# Fitting a nanobody to a Streptomyces DUF4873 protein

The target is a DUF4873 domain-containing protein from Streptomyces: MAKDYESEAHVVIDGEEFPVYARFTIYLGDGIKEWHGTLAADEPGLGFRLVSADHAQLRMPDGKEGAVLATRADSGGLISFTGTGPAPV

The starting binder is a nanobody, numbered sequentially along its chain: QVQLQESGGGLVQPGGSLRLSCAASGSLSRVHATGWYRQTPGNQRELVATILAEGSILYADSLKGRFTISRENAENTVYLQMNSLKPEDTAIYYCKYGLISRRGEYYGYWGQGTQVTVSS

The predicted pose of the binder on its target:
Amino acid sequence: MAKDYESEAHVVIDGEEFPVYARFTIYLGDGIKEWHGTLAADEPGLGFRLVSADHAQLRMPDGKEGAVLATRADSGGLISFTGTGPAPV
Amino acid sequence: QVQLQESGGGLVQPGGSLRLSCAASGSLSRVHATGWYRQTPGNQRELVATILAEGSILYADSLKGRFTISRENAENTVYLQMNSLKPEDTAIYYCKYGLISRRGEYYGYWGQGTQVTVSS
């Protein structure tokens, strides 16, 4: 069973915030809750910054945060990611 | 435990080439990313190049076109081919393996570094 989410959000790296549009799926019922998705960003090079840092958080409008790691980044501002730990919902 | 061994550094003239290698051994879980960072005195380590788990390769913009990262999966080794070297490339180069455990926890492992010196 999977649930889809999408929302405006922020990526947080070392206290610096970057607006993104997040789309992600949370997989339920597998024993281990996994989540992954994409971030659309206007900030040039956010994907490179995410890869360079290994401690980025995705912060939702209600303030909940989840740790994310980039799995793919291209020059078009679309970043694929996987969550490490609980989803921010 | 994961152990990383860098090699291939040294002294080279401007315009020269070096190939760095980083061999990983030990308990390798899911490899999320493998890459190279470099550091000069008084500065933070900066990302040079990385290969992500889905195959995406990223380079620092200032180094694109001169450096090529590659991976030999059978030997758990990542390489950095450095061409057209400039004095500003002088630094200690570190490899990094980022791993995700079976429980979904992220761990980053660093080599001890290899010195690259570009000088006439």

All structures and binding changes here are a computational model's predictions, not measurements.

## CDR2 and the neighboring loops

For the first candidate, Leu58Tyr + Arg102Ile, binding to the target probably deteriorated. The binder's Leu58, in CDR2, had rested against Phe48 on a target helix, while Arg102 in CDR3 had no consistent partner. The candidate could not be placed reliably. Tyrosine may have been too bulky beside that helix, though the two replacements could not be separated.

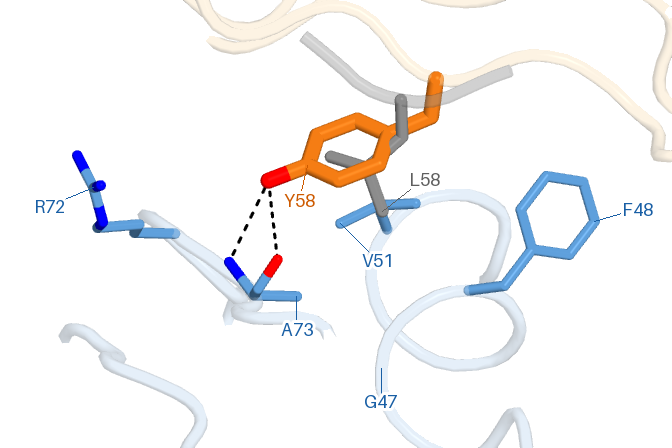
Leu58Tyr near target Phe48, Val51 and Ala73, with the old side chain gray, the new one orange and target residues blue. Only one of the repeated predictions is pictured each time, with dashes for its possible hydrogen bonds; the text counts only contacts that most of the models share.

Leu52Val, placed in the baseline (the best design so far), shifted predicted binding sharply for the worse. Leu52 in CDR2 had bridged the target's helical Val51 and its strand residues Thr71 and Arg72. With valine, no dependable binding geometry emerged. It is just as nonpolar but shorter and branched nearer the backbone, so it probably could not span that gap.

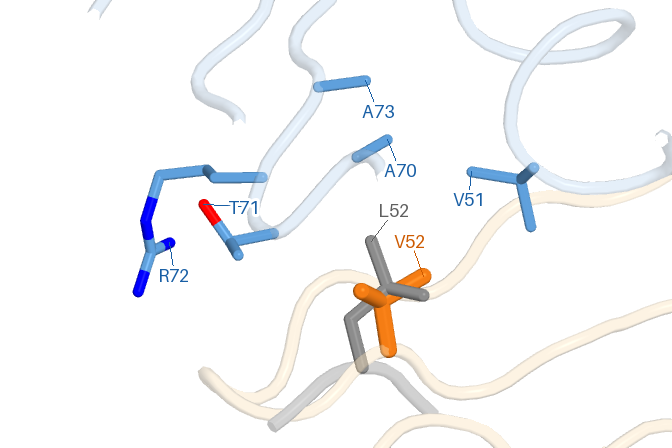
Leu52Val beside target Val51, Thr71 and Arg72.

The predicted effect of His32Ile was favorable. In CDR1, histidine had touched the target's Leu69 and Thr71 and hydrogen-bonded to the Ala70 backbone. Isoleucine gave up that bond, kept both packing partners and added Thr82, plausibly because an aliphatic group suits these methyl-rich side chains. Nearby, the binder's Leu52 reached Ala70 and its Glu54 formed hydrogen bonds with Thr71, although its Tyr37 lost one to the target's Ser52. This became the baseline.

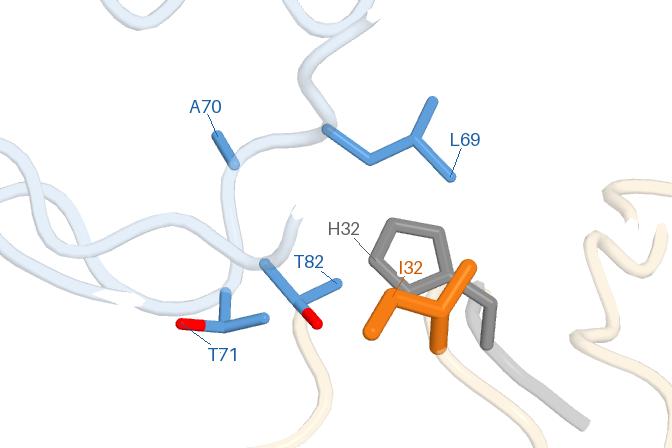
His32Ile among target Leu69, Ala70, Thr71 and Thr82.

Leu52Gln + Ala53Gly likely made a much poorer binder than the baseline. Leu52 had been nestled among the target's Val51, Ala70, Thr71 and Arg72, with Ala53 just grazing Thr71. The new complex was too uncertain to interpret. Burying a polar amide there could be costly, and glycine may also have loosened CDR2.

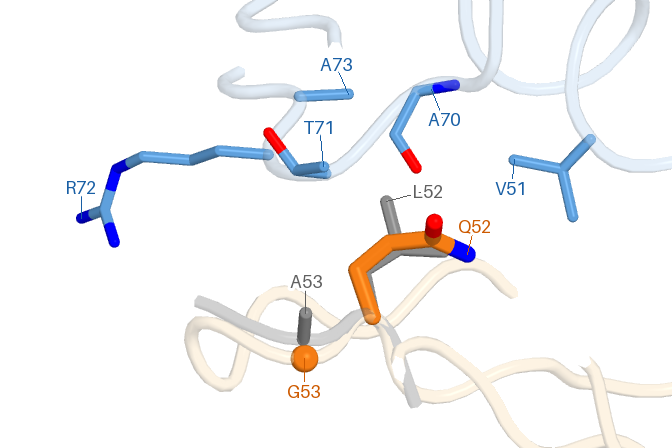
Leu52Gln + Ala53Gly, overlaid on the earlier pose, near target Val51, Thr71 and Arg72.

## The CDR3 tip and the Phe48 patch

For Arg103Gly + Gly104Leu, binding probably improved. In CDR3, Arg103 had lacked a regular contact and Gly104 had only brushed the target's Thr84 and Gly85. Leu104 now lay against the target's Ile32 and Glu34 and made a backbone-to-backbone hydrogen bond with Gly85, while Gly103 skimmed that same Ile32. The added nonpolar cover is a plausible explanation, but removing arginine may have helped too. Both replacements were kept.

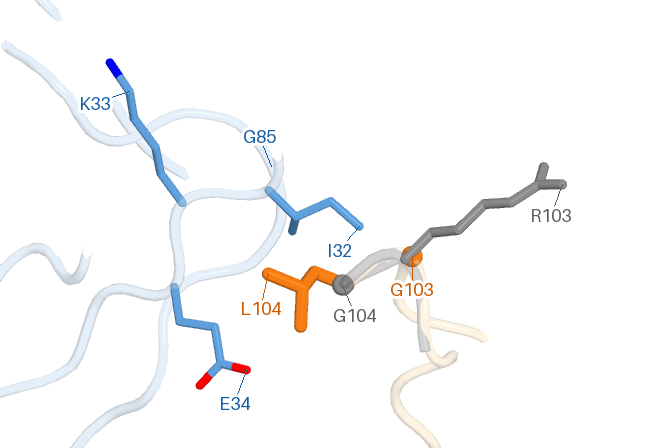
Arg103Gly + Gly104Leu beside target Ile32, Glu34 and Gly85.

Adding Ile32Phe + Leu58Thr to the baseline pushed predicted binding far in the wrong direction, and no convincing pose remained. The binder's Ile32 had covered the target's Leu69, Thr71 and Thr82, and its Leu58 had covered Phe48, Val51 and Ala73. A ring might crowd the first patch, and a small polar threonine might underfill the second.

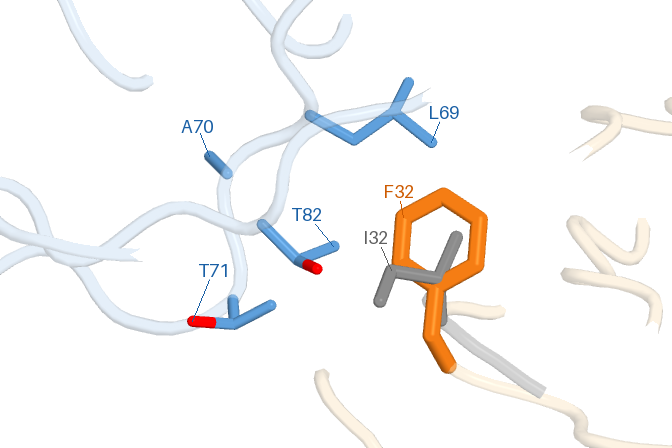
Ile32Phe, overlaid on the earlier pose, near target Leu69, Thr71 and Thr82.

The computed effect of Leu58Phe alone was strongly detrimental. Leucine's fit against the target's Phe48, Val51 and Ala73 gave way to an unsettled complex. An aromatic partner for Phe48 sounds attractive, but this result suggests that shape mattered more here than extra hydrophobic surface.

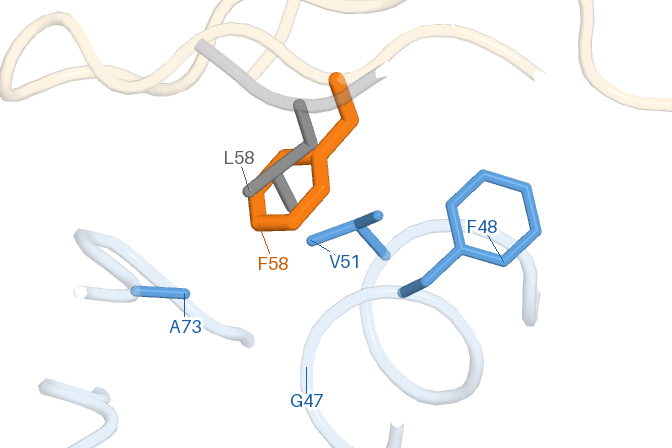
Leu58Phe next to target Gly47, Phe48, Val51 and Ala73.

Leu58Phe + Leu104Ile was also likely far poorer than the baseline. This time a pose formed: Phe58 kept leucine's partners and added the target's Gly47, while Ile104 kept its predecessor's contacts and also leaned on Gly85. Elsewhere, the binder's Ile32 left Thr82, its Ala60 left Phe48, and its Glu54 lost a hydrogen bond to Thr71. Local gains may have come at the expense of the wider fit. Since Phe58 had already fared badly alone, this said little about Ile104.

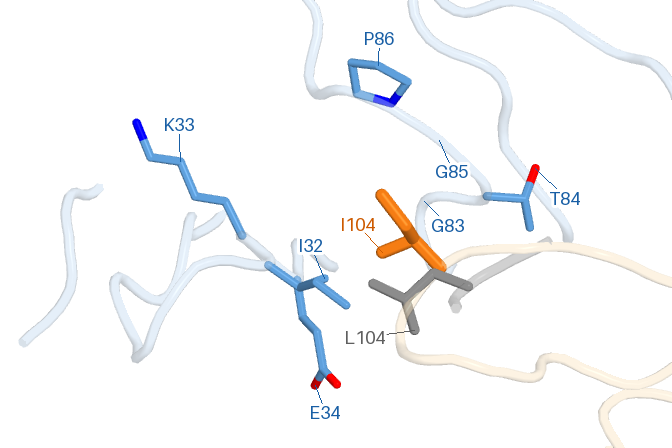
Leu104Ile near target Ile32, Glu34 and Gly85.

## Around the target's Thr84 and Val51

With Ile100Leu + Gly108Thr, binding probably improved. In CDR3, Ile100 had pressed on the target's Leu69 and Thr84, whereas Leu100 only grazed them and Thr82. Thr108 faintly touched the target's Asp54, where glycine had no steady partner. Those light contacts hardly explain the gain, and the binder's Ile32 even lost Thr82. However, its Leu104 and Tyr106 gained backbone hydrogen bonds to Thr84, and its Ala53 settled on Thr71, suggesting better-seated loops. The pair joined the baseline.

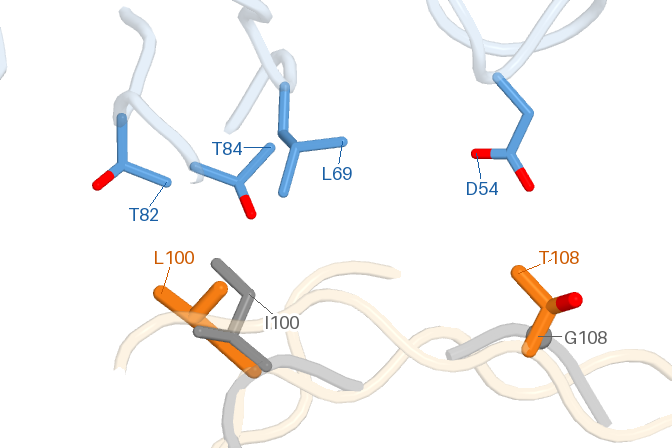
Ile100Leu + Gly108Thr with target Asp54, Leu69, Thr82 and Thr84.

Leu52Ser, introduced into this baseline, shifted modelled binding very unfavorably. Leucine's packing against the target's Val51, Ala70, Thr71 and Arg72 was replaced by no trustworthy arrangement. Serine, small and polar, presumably left that space empty.

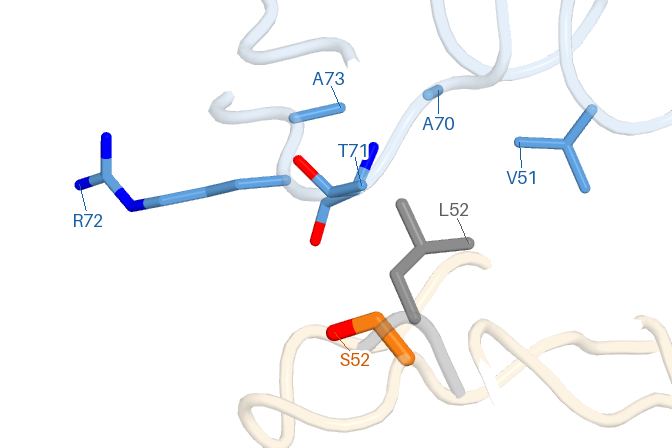
Leu52Ser, overlaid on the earlier pose, beside target Val51, Ala70, Thr71 and Arg72.

The predicted effect of Tyr59Asn + Leu104Ser was detrimental. Position 59 in CDR2 made only glancing contact with the target's Phe48, before and after. Ser104 held the backbone bond to Gly85 but lost leucine's packing on the target's Ile32 and Glu34, along with the bond to Thr84. The contacts therefore pointed toward position 104, where serine offers little surface to bury.

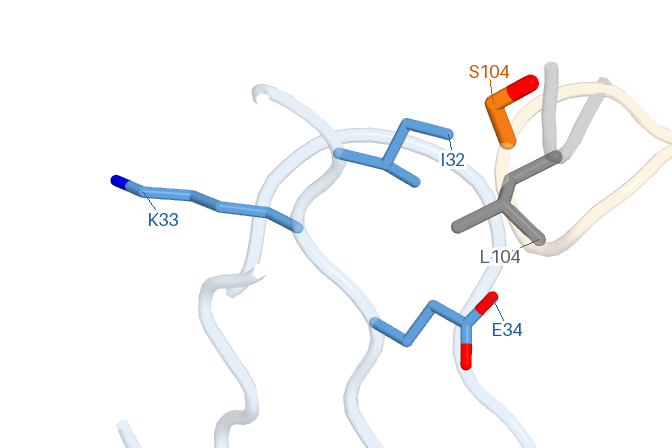
Leu104Ser near target Ile32, Lys33 and Glu34.

Leu52Thr likely gave a far poorer binder, with no well-defined position on the target. Threonine has roughly valine's shape plus a hydroxyl, so it probably lacked both the reach and the nonpolar character that leucine brought to the target's Val51, Ala70, Thr71 and Arg72.

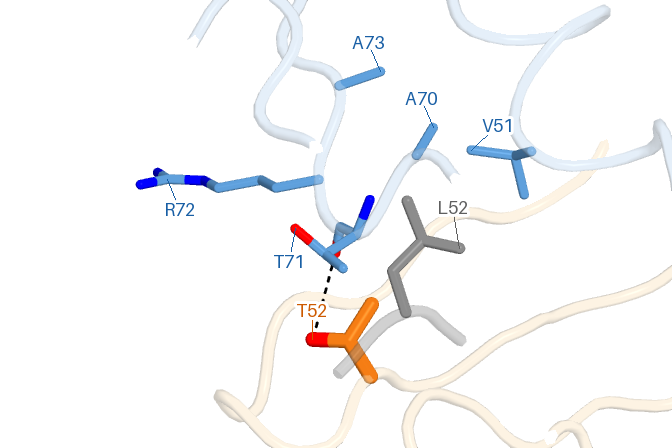
Leu52Thr among target Val51, Ala70, Thr71 and Arg72.

For Ile32Val + Leu104Arg, binding probably deteriorated severely. The binder's shorter Val32 kept the target's Leu69 but lost Thr71. Arg104 still lay on the target's Ile32 and Glu34, yet formed no salt bridge with the glutamate, and traded the backbone bonds at Thr84 and Gly85 for hydrogen bonds to Thr82 and Gly83. The binder's Tyr106 also lost its bond to Thr84, and its Tyr37 and Leu47 let go of Val51. The new polar contacts apparently did not compensate.

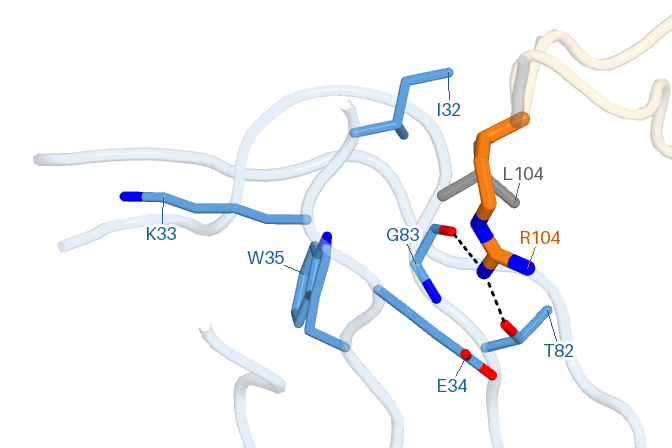
Leu104Arg near target Ile32, Glu34, Thr82 and Gly83.

Placing Thr50Leu + Leu100Asn in the baseline set predicted binding far back and left the pose unresolved. Thr50 in CDR2 had sat on the target's Val51, and Leu100 had lightly touched Leu69, Thr82 and Thr84. Leucine may have been too large at the former site, or asparagine too polar at the latter.

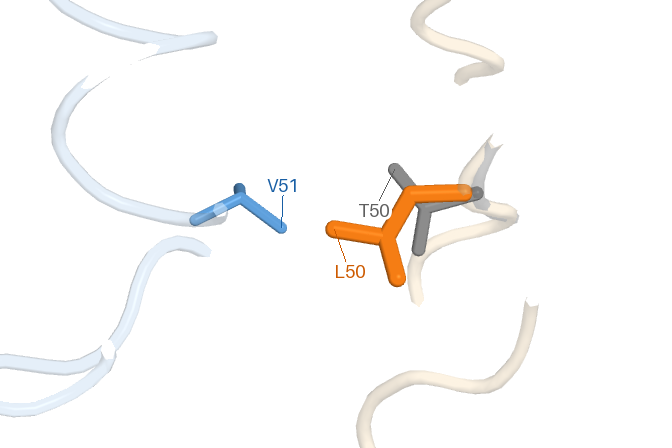
Thr50Leu, overlaid on the earlier pose, next to target Val51.

## The target's Ile32 and Thr71

The computed effect of Tyr59Asn + Gly103Val was about neutral, and the baseline stayed. Asn59 again just brushed the target's Phe48, while Val103 made firmer contact with the target's Ile32 than glycine had. At the target's Val51, the binder's Leu58 gained contact as Tyr37 and Leu47 lost it. Gains and losses may have cancelled. The result also hinted that Ser104, more than Asn59, had caused the earlier decline.

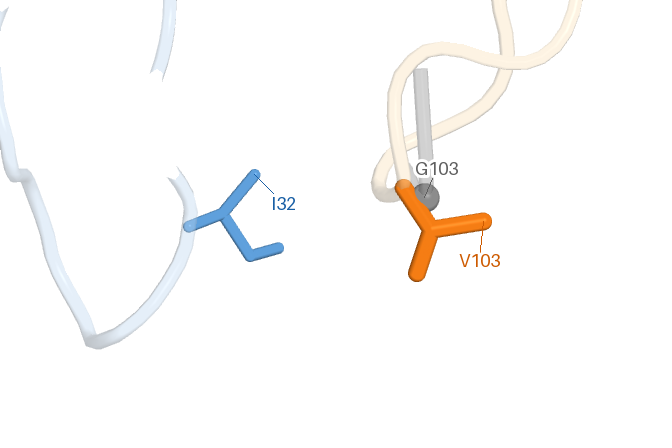
Gly103Val beside target Ile32.

Ala53Gln + Gly103Phe likely made a better binder than the baseline. Gln53 packed on the target's Thr71 as alanine had, while Phe103 turned glycine's faint touch on the target's Ile32 into real packing. A broad ring could cover that hydrophobic side chain well, and glutamine offers more surface than alanine, but neither was tested alone. Both were carried forward.

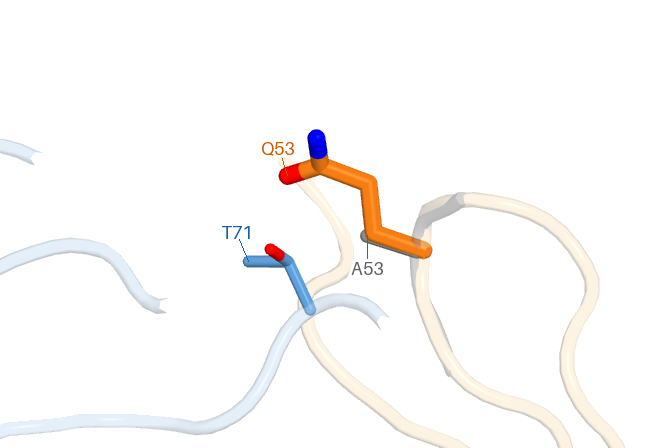
Ala53Gln next to target Thr71.

For Tyr59Phe + Leu100Tyr, binding probably deteriorated greatly, and the model found no reliable fit. Tyr59 had been marginal to the target's Phe48, while Leu100 had been resting on Thr84. Dropping a peripheral hydroxyl seems the milder change, so crowding by Tyr100 was the likelier, though unproven, cause.

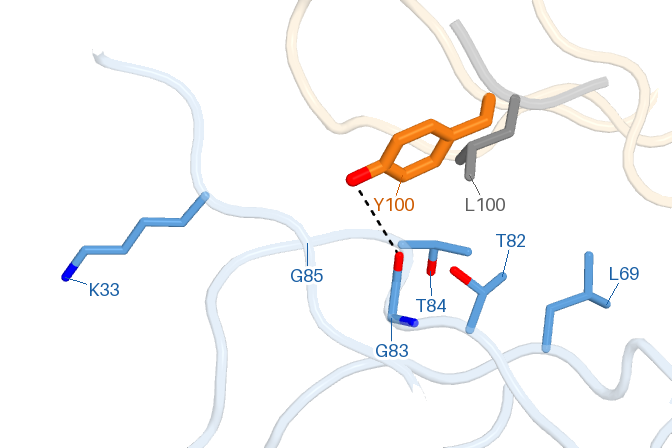
Leu100Tyr near target Leu69, Thr82 and Thr84.

Leu52Thr + Ser56Thr moved predicted binding steeply downward from the baseline, again without a credible pose. Leu52 had filled its usual site by the target's Val51, while Ser56 in CDR2 had touched Arg72 and hydrogen-bonded to the Ala73 backbone. Thr52 alone had been very damaging, so the effect of Thr56 remained unknown.

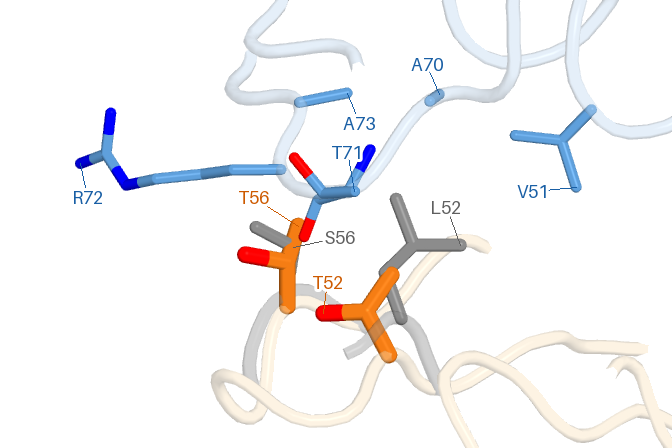
Leu52Thr + Ser56Thr, overlaid on the earlier pose, near target Val51, Arg72 and Ala73.

The modelled effect of Ile32Leu + Phe103Val was detrimental. The binder's Leu32 kept the target's Leu69 but exchanged Thr71 for Thr82. Val103 only skimmed the target's Ile32, which phenylalanine had covered, and the binder's Tyr106 lost its backbone bond to Thr84. Either change in shape could have loosened the fit.

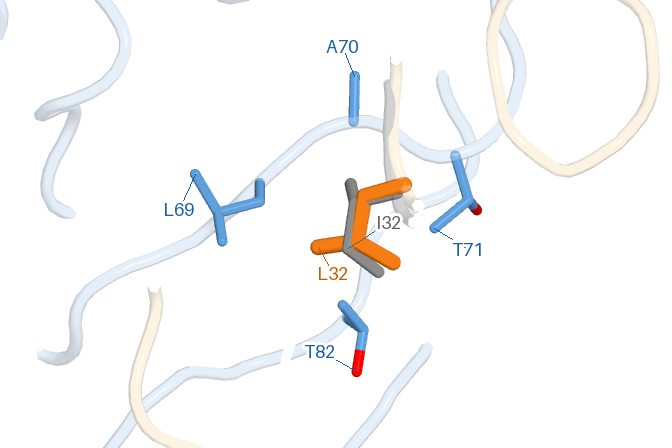
Ile32Leu among target Leu69, Thr71 and Thr82.

## What this target wants

The best design carried His32Ile, Ala53Gln, Ile100Leu, Arg103Phe, Gly104Leu and Gly108Thr. It had a confidently modelled interface and was predicted to bind far better than the start.

Its sequence: QVQLQESGGGLVQPGGSLRLSCAASGSLSRVIATGWYRQTPGNQRELVATILQEGSILYADSLKGRFTISRENAENTVYLQMNSLKPEDTAIYYCKYGLLSRFLEYYTYWGQGTQVTVSS

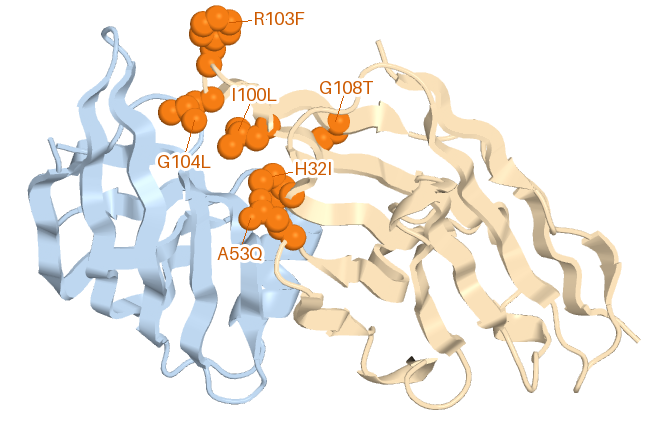
The final complex, with the target pale blue, the binder pale orange and side chains that differ from the start as orange spheres.

The predictions favor a precisely shaped nonpolar core. Keep leucine at binder position 52, between the target's Val51 and its Ala70–Arg72 strand, and at 58, against Phe48, Val51 and Ala73. The binder's Leu47, Thr50 and Ala60 complete the cover on that helix. At binder position 32, isoleucine over the target's Leu69 and Thr71 fared best.

In CDR3, they favor leucine at 100 near the target's Thr84, phenylalanine at 103 on its Ile32, and leucine at 104 on its Ile32 and Glu34, although each arrived with a second replacement. Polar contacts worth preserving run from the binder's Glu54 to Thr71, Ser56 to Ala73, Lys96 and Tyr106 to Asp54, and the Leu104 and Tyr106 backbones to the target's Thr84–Gly85 loop.

The predictions argue most clearly against shorter or polar side chains at 52 and aromatic rings at 58. Paired replacements also cast doubt on rings at 32 and 100, a larger residue at 50, and polar or charged residues at 100 and 104.